# Replacements in a nanobody against a RhuM family protein

The target was a RhuM family protein from Eubacteriales.

Target sequence: MNEIVLFTDGEKNIEVQVSPDKETVWLTQKQMEELFDVKHVTISEHINNILSSGELDETSVGFSDKSSGGRKPKIYNLDMILSVGYRVNSKRGIAFRRWAKSH

Starting nanobody, numbered like the target sequentially along the chain: QVQLVESGGGLVQAGDSLRLSCAASGRTSSLLVLGWFRQAPGKERERVASILTRTGITDYADSVKGRFTISRDNAKRTLYLQMNTLKPEDTAVYYCAAISINSDLYWGQGTQVTVSS

Folding the sequences together gives this model.
């Protein structure tokens, strides 16, 4: 089971799913939008480019455990999160990279 | 565009086995992740199993580990769920799901599985 850990930069709190072996973390696209403070289409465009170029493969994408209430069951691992973060170059993205390295 | 159609559901007794199939058509070469979800009345739709299309790496919900096996036949573009040692709590509508390289999510229409005690 994934464990929930809180990431914060003092302004925003993001609940991050950590894999049982603590080797990766997972976020939904909505959580990445909140983390990087960018719009849905921007995140979608970056993810599409990252996958289609071959920078990351299918191991960076997965299904979440539940699907309900309009939530889509797509989640993205740490490699994808970091790759998107470099493309959007946000202050919170830099903080998240530092946080992820300590975990 | 991708279309997913499940089949193989039905009424069985506890302890029985059943195999579900999901036929995929359309641009199936773009699919990265395939999976099975299920939804019992009054409950959220939950992930049962998933498989990565290129590496074949699988993952299972704890409640089905050791009893269910996800597999695929690339030539027939078909995803399977082999369900062994069925229990009444496995009763649900089972859905096939896929994620494409464009991050699009596709669902099948669902197939009912009913396990009587």
């Amino acid at each position: 089971m994934n464990e929930i850990v809180l990431f914060t930069d003092g302004e925003k709190n993001i609940e991050v799913q950590v894999s049982p072996d603590k080797e990766t973390v997972w976020l939904t696209q909505k959580q990445m939008e909140e983390l990087f403070d960018v719009k849905h289409v921007t995140i979608s465009e970056h993810i599409n480019n990252i996958l289609s170029s071959g920078e990351l493969d299918e191991t960076s994408v997965g299904f979440s455990d539940k699907s309900s209430g309009g939530r889509k069951p797509k989640i993205y691992n740490l490699d994808m999160i970091l790759s998107v973060g470099y493309r959007v170059n946000s202050k919170r993205g830099i903080a998240f990279r530092r946080w992820a390295k300590s975990h | 565009q991708v279309q997913l159609v499940e089949s193989g559901g039905g009424l069985v007794q506890a302890g029985d086995s059943l195999r579900l199939s999901c036929a995929a058509s359309g641009r199936t070469s773009s699919l990265l992740v395939l999976g099975w979800f299920r939804q019992a009345p009054g409950k959220e739709r939950e992930r049962v199993a998933s498989i990565l299309t290129r590496t074949g790496i699988t993952d299972y919900a704890d409640s089905v580990k050791g009893r269910f096996t996800i597999s695929r036949d690339n030539a027939k573009r078909t995803l399977y769920l082999q369900m062994n040692t069925l229990k009444p709590e496995d009763t649900a509508v089972y859905y096939c799901a896929a994620i494409s390289i464009n991050s699009d999510l596709y669902w099948g229409q669902g197939t009912q599985v009913t396990v009587s005690s």

All structures and outcomes below are computed, not measured: they are plausible predictions from a structural model that no experiment has checked.

## Gly35Leu and Arg54Tyr

This mutant carried Gly35Leu in CDR1 and Arg54Tyr in CDR2. It came out far behind the starting design in the prediction, so neither replacement was kept. In the starting design, Gly35 made only slight contact with the target's Phe63. Arg54 did much more at the target's Glu58: it packed against that residue, formed a salt bridge with it and hydrogen-bonded to it through its own backbone. Tyrosine cannot supply the positive charge, which may account for part of the loss. The mutant's own pose was too uncertain to read, and the two effects cannot be separated.

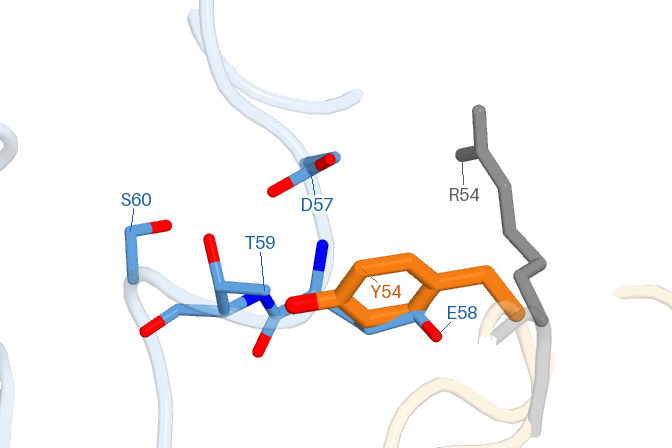
Close-up of Arg54Tyr, laid onto the earlier design's pose, with the old side chain in gray, the new one in orange and target residues Asp57, Glu58, Thr59 and Ser60 in blue. Only one of the repeated predictions is pictured each time, with dashes for its possible hydrogen bonds; the text goes by what most predictions agree on, which may be fewer bonds.

## Val33Tyr

Val33Tyr, a single replacement in CDR1, brought a large predicted loss against the best design so far, still the starting design, and was dropped. Val33 had packed against the target's Val61 and Phe63. Tyrosine is much bulkier than valine and carries a polar hydroxyl, so it probably fitted poorly beside these two apolar residues. The model gave no dependable placement for the mutant, so its new contacts remain unknown.

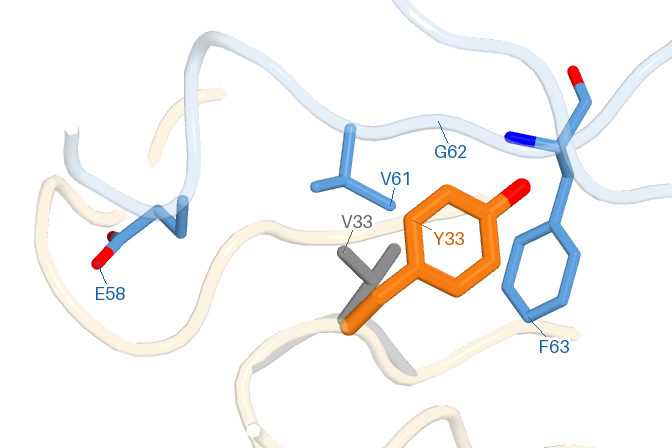
Close-up of Val33Tyr, laid onto the earlier design's pose, with target residues Glu58, Val61, Gly62 and Phe63.

## Leu105Val

Leu105Val, in CDR3, left the prediction essentially unchanged, and the best design so far kept its leucine. Leu105 had packed against the target's Lys72 and Pro73. Val105 held both contacts and added one with the target's Lys74. Both side chains are apolar and similar in size, which probably explains why the exchange mattered so little.

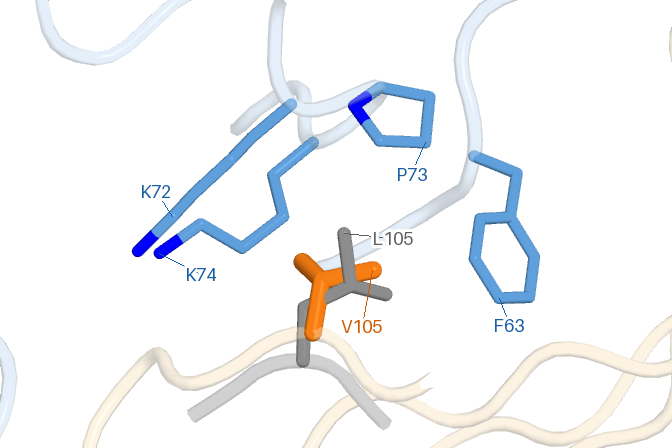
Close-up of Leu105Val with target residues Phe63, Lys72, Pro73 and Lys74.

## Asn102Asp

With Asn102Asp, also in CDR3, the mutant was predicted to be level with the best design so far, and the replacement was not carried forward. Asn102 had made only slight contact with the target's Asn48. Asp102 formed a hydrogen bond to that residue through its backbone, while the neighboring Leu105 gained packing against the target's Lys74. The contacts do not show why these additions brought no predicted gain.

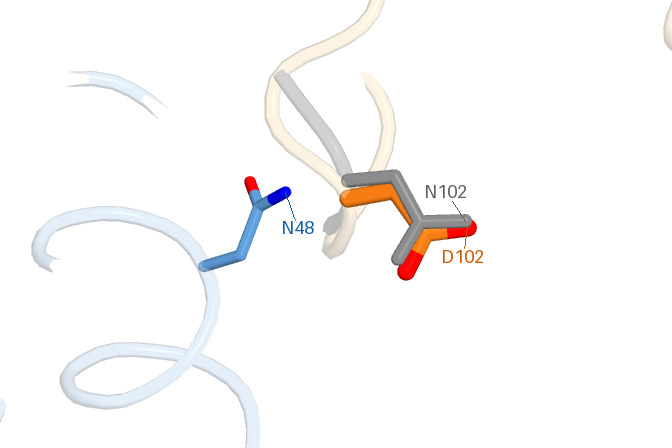
Close-up of Asn102Asp with target residue Asn48.

## Ile99Arg

Ile99Arg placed a charged side chain in CDR3. The mutant fell far behind the best design so far in the prediction, and isoleucine stayed. Ile99 had packed against the target's Val61, Phe63 and Lys74. Arginine's positive charge was probably unwelcome there, next to two apolar residues and a lysine of like charge. The mutant's pose was too poorly defined to show where Arg99 went.

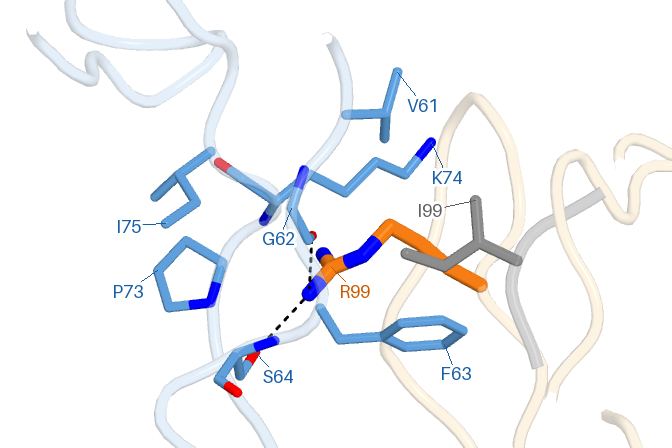
Close-up of Ile99Arg with target residues Val61, Gly62, Phe63, Ser64, Pro73, Lys74 and Ile75.

## Val33Pro and Asp104Gln

Val33Pro in CDR1 was combined with Asp104Gln in CDR3. The result was a large predicted loss, and the best design so far was unchanged. Val33 had its packing against the target's Val61 and Phe63 to lose, whereas Asp104 had made no steady contact with the target. Proline restricts the backbone, which may have disturbed CDR1. That remains a suspicion, because the replacements were not separated and the mutant's pose was unreliable.

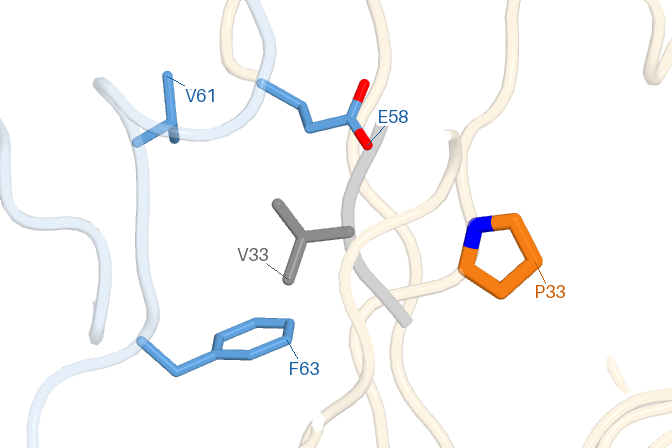
Close-up of Val33Pro, laid onto the earlier design's pose, with target residues Glu58, Val61 and Phe63.

## Ile101Thr

Ile101Thr, in CDR3, made no real difference to the prediction, and the best design so far retained isoleucine. Ile101 had packed against the target's Leu51 and Ser52. The smaller, more polar Thr101 touched these residues and the target's Asn48 only lightly. The unchanged outcome suggests that this apolar packing contributed little to predicted binding.

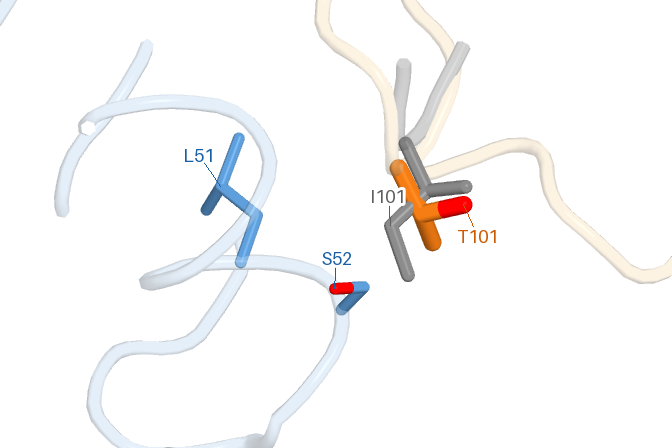
Close-up of Ile101Thr with target residues Leu51 and Ser52.

## Gly35Pro and Ile99Ser

Gly35Pro in CDR1 and Ile99Ser in CDR3 were introduced together. This mutant was predicted to be far worse than the best design so far, and both replacements were discarded. Gly35 had only grazed the target's Phe63, while Ile99 had packed against the target's Val61, Phe63 and Lys74. Serine is small and polar, so it probably could not replace that apolar packing. The share due to Pro35 is unknown, and the pose was again too uncertain to interpret.

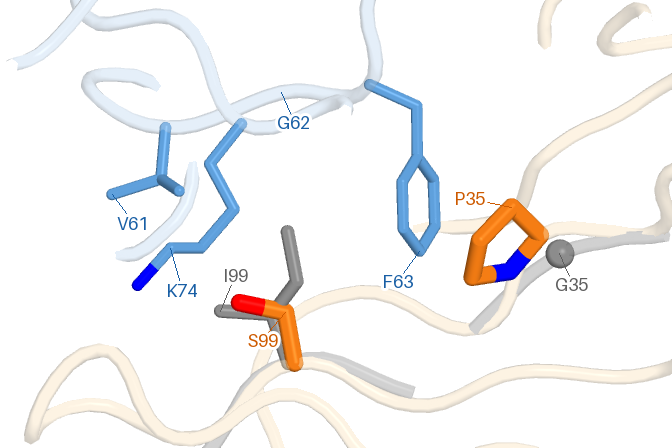
Close-up of Ile99Ser and Gly35Pro, laid onto the earlier design's pose, with target residues Val61, Gly62, Phe63 and Lys74.

## Leu32Gln and Val33Leu

Leu32Gln and Val33Leu changed two neighboring CDR1 residues. The pair gave a plain predicted loss, and the best design so far kept Leu32 and Val33. Leu32 had packed against the target's Leu51 and Glu58, and Val33 against its Val61 and Phe63. Glutamine is more polar than leucine and may have suited the contact with Leu51 less well. No trustworthy pose was available to test this, or to divide the loss between the two positions.

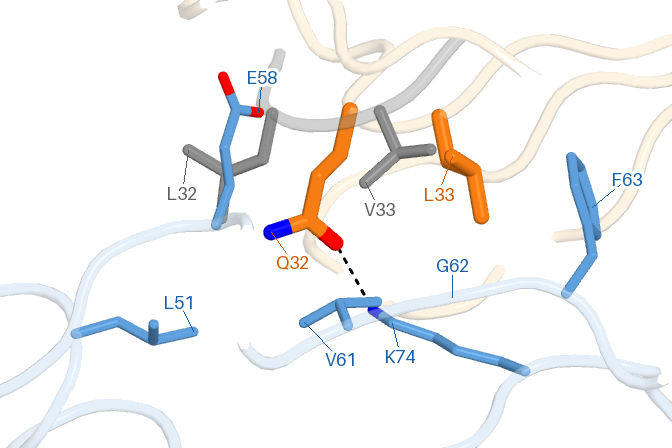
Close-up of Leu32Gln and Val33Leu with target residues Leu51, Glu58, Val61, Gly62, Phe63 and Lys74.

## Leu52Arg and Thr55Ser

Leu52Arg and Thr55Ser both lay in CDR2. Together they matched the best design so far in the prediction, and neither was adopted. Leu52 had packed against the target's Glu58 and Thr59. Arg52 kept that packing, and its side chain hydrogen-bonded to the backbone of the target's Glu58 and Val61. Ser55 preserved the backbone hydrogen bond that Thr55 had made to Glu58 and added another from its side chain. Why these extra bonds brought no predicted gain is not evident from the contacts.

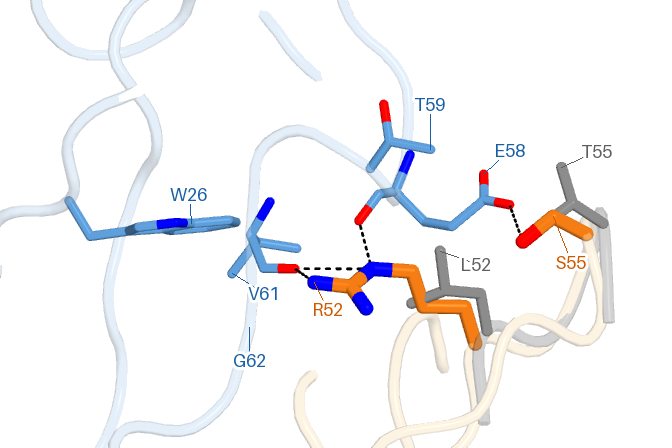
Close-up of Leu52Arg and Thr55Ser with target residues Trp26, Glu58, Thr59, Val61 and Gly62.

## Leu34Phe and Thr55Gln

This mutant joined Leu34Phe in CDR1 to Thr55Gln in CDR2. It came out ahead in the prediction, by a plain margin, and became the best design so far. Position 34 touched the target's Phe63 only slightly, both before and after. Gln55 kept the backbone hydrogen bond to the target's Glu58, and its side chain added one to the target's Asp57. Elsewhere, the binder's Thr53 gained a hydrogen bond to Glu58, and Leu105 gained packing against Lys74. Glutamine's longer polar side chain may have helped, but the pair was never split.

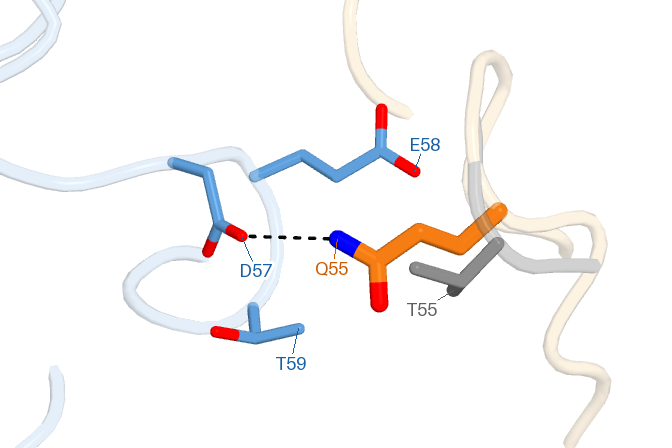
Close-up of Thr55Gln with target residues Asp57, Glu58 and Thr59.

## Phe34Ile and Leu105Ala

Phe34Ile in CDR1 and Leu105Ala in CDR3 were made in the new best design so far. The mutant suffered a large predicted loss, so Phe34 and Leu105 stayed. Phe34 had made slight contact with the target's Phe63, while Leu105 had packed against the target's Phe63, Pro73 and Lys74. Alanine is probably too small to maintain that packing, whereas valine had earlier been tolerated. The pose was not dependable, and Ile34 may have shared in the loss.

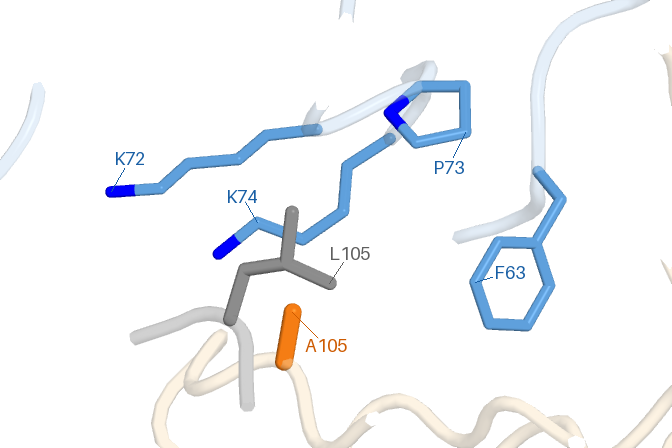
Close-up of Leu105Ala with target residues Phe63, Lys72, Pro73 and Lys74.

## Leu32Val and Ser103Val

Leu32Val in CDR1 accompanied Ser103Val in CDR3. The mutant was predicted to be worse than the best design so far, and both replacements were rejected. Val32 lost the packing against the target's Leu51 and only brushed Glu58. Val103 kept the backbone hydrogen bond to the target's Lys74 and packed against Ile47 and Tyr76, but the former hydrogen bond to Tyr76 was gone. Valine's side chain cannot hydrogen-bond, which may have contributed alongside the shorter residue at position 32.

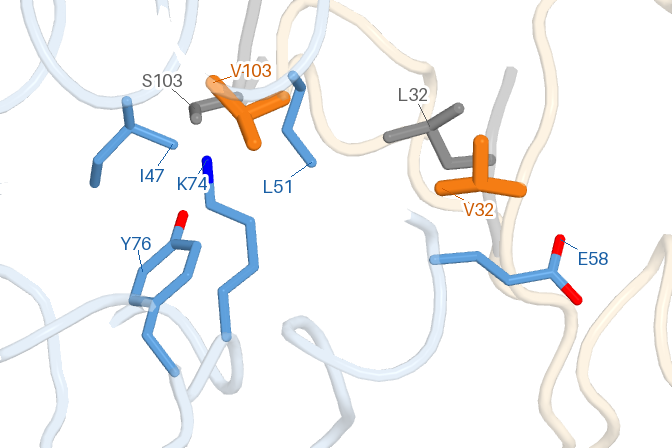
Close-up of Ser103Val and Leu32Val with target residues Ile47, Leu51, Glu58, Lys74 and Tyr76.

## Ala97Glu and Ser103Arg

Ala97Glu and Ser103Arg put two charged residues into CDR3. Their combination fell far behind the best design so far in the prediction, and neither was retained. Ala97 had packed against the target's Phe63; Ser103 had hydrogen-bonded to Tyr76 and, through its backbone, to Lys74. Glutamate is larger than alanine and charged, so it was probably a poor neighbor for Phe63. The unreliable pose leaves the contribution of Arg103 open.

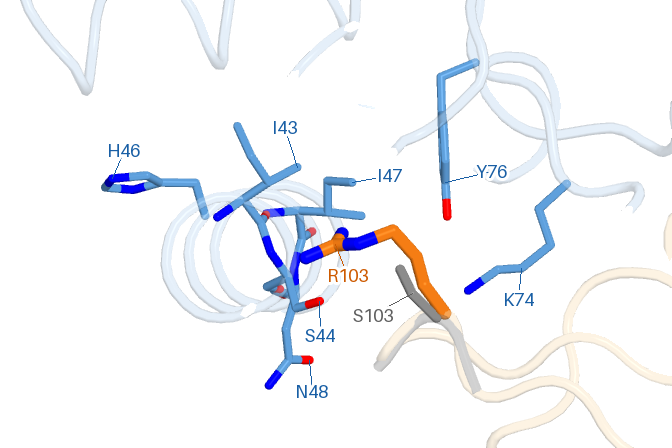
Close-up of Ser103Arg, laid onto the earlier design's pose, with target residues Ile43, Ser44, His46, Ile47, Asn48, Lys74 and Tyr76.

## Asn102Tyr and Ser103Asn

Asn102Tyr and Ser103Asn altered adjacent CDR3 residues. The mutant showed a plain predicted gain and became the best design so far. Tyr102 packed against the target's Asn48 and Ser52, where Asn102 had made only slight contact with Asn48. Asn103 kept the hydrogen bonds to Lys74 and Tyr76, added a further one to Lys74 and packed against Ile47. The binder's Ile101 also gained a backbone-to-backbone hydrogen bond with Ser52, while Arg45 lost its packing against Ser67. The larger side chains probably offered more contact, though their separate effects are unknown.

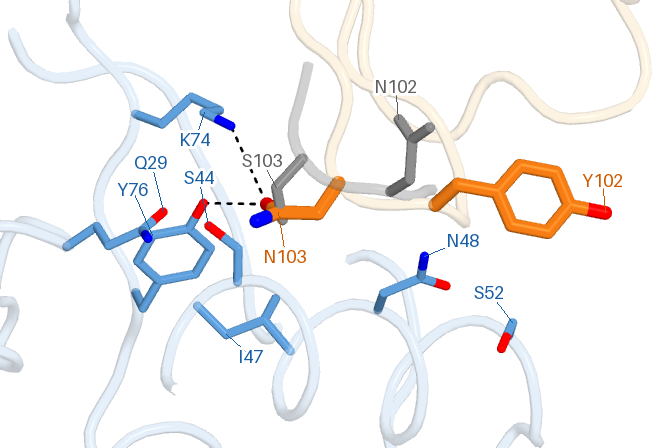
Close-up of Ser103Asn and Asn102Tyr with target residues Gln29, Ser44, Ile47, Asn48, Ser52, Lys74 and Tyr76.

## Ile101Lys

Ile101Lys, a single CDR3 replacement, came out plainly ahead in the prediction and was carried forward. Lys101 retained every contact Ile101 had made: packing against the target's Leu51 and Ser52, and the backbone-to-backbone hydrogen bond with Ser52. The only recorded addition was elsewhere, where Ile99 now also packed against the target's Gly62. These contacts hardly explain the gain.

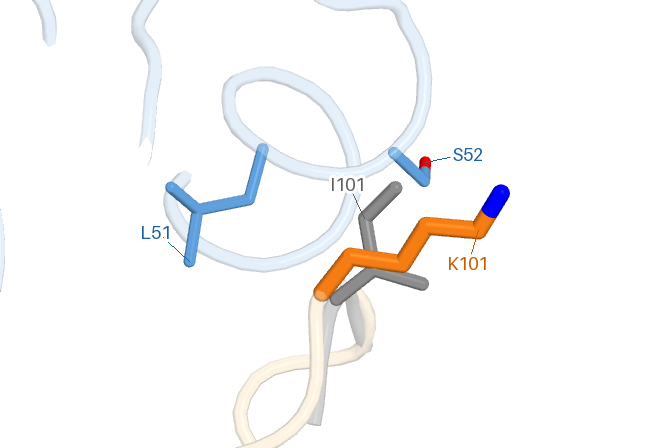
Close-up of Ile101Lys with target residues Leu51 and Ser52.

## The overall best design

The Ile101Lys mutant was the best design overall. It carried Leu34Phe, Thr55Gln, Ile101Lys, Asn102Tyr and Ser103Asn, and showed a large predicted gain over the starting design. Its interface was modelled with moderate confidence.

Final nanobody sequence: QVQLVESGGGLVQAGDSLRLSCAASGRTSSLLVFGWFRQAPGKERERVASILTRQGITDYADSVKGRFTISRDNAKRTLYLQMNTLKPEDTAVYYCAAISKYNDLYWGQGTQVTVSS

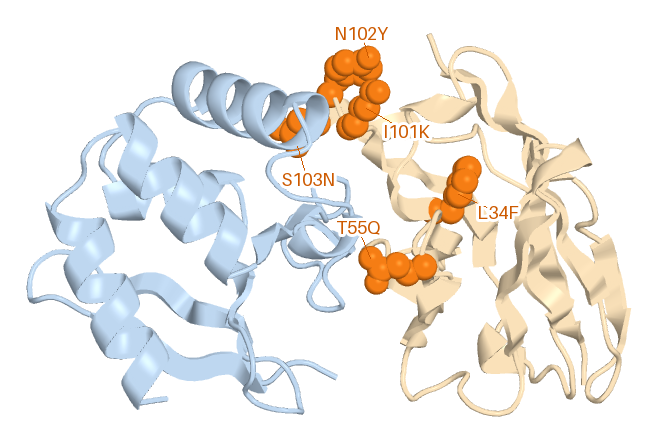
The whole final complex, with the target in pale blue, the binder in pale orange and the side chains that differ from the start as orange spheres.

## What this target wants from a binder

The predictions favor an apolar center facing the target's Val61 and Phe63. Val33 and Ile99 supplied it, and the single replacements Val33Tyr and Ile99Arg were each costly. Leucine or valine served at position 105; alanine appeared only in a losing pair. Leu32 and Ala97 also seem worth keeping, although their replacements were always tested in company.

Around that center, the predictions favor polar contacts. Arg54 and Gln55 met the target's Glu58 and Asp57, and Asn103 met Lys74 and Tyr76. Tyr102 added contact near Asn48 and Ser52. The evidence for Gln55, Tyr102 and Asn103 comes from pairs, as does the evidence against replacing Arg54. Position 101 was more permissive: threonine matched isoleucine, and lysine surpassed it.

The clearest thing to avoid is bulk at position 33 or positive charge at position 99. More tentatively, the predictions also disfavor replacing Gly35, or placing valine or arginine at position 103. Extra hydrogen bonds alone were no guarantee of a predicted gain, as Leu52Arg with Thr55Ser showed.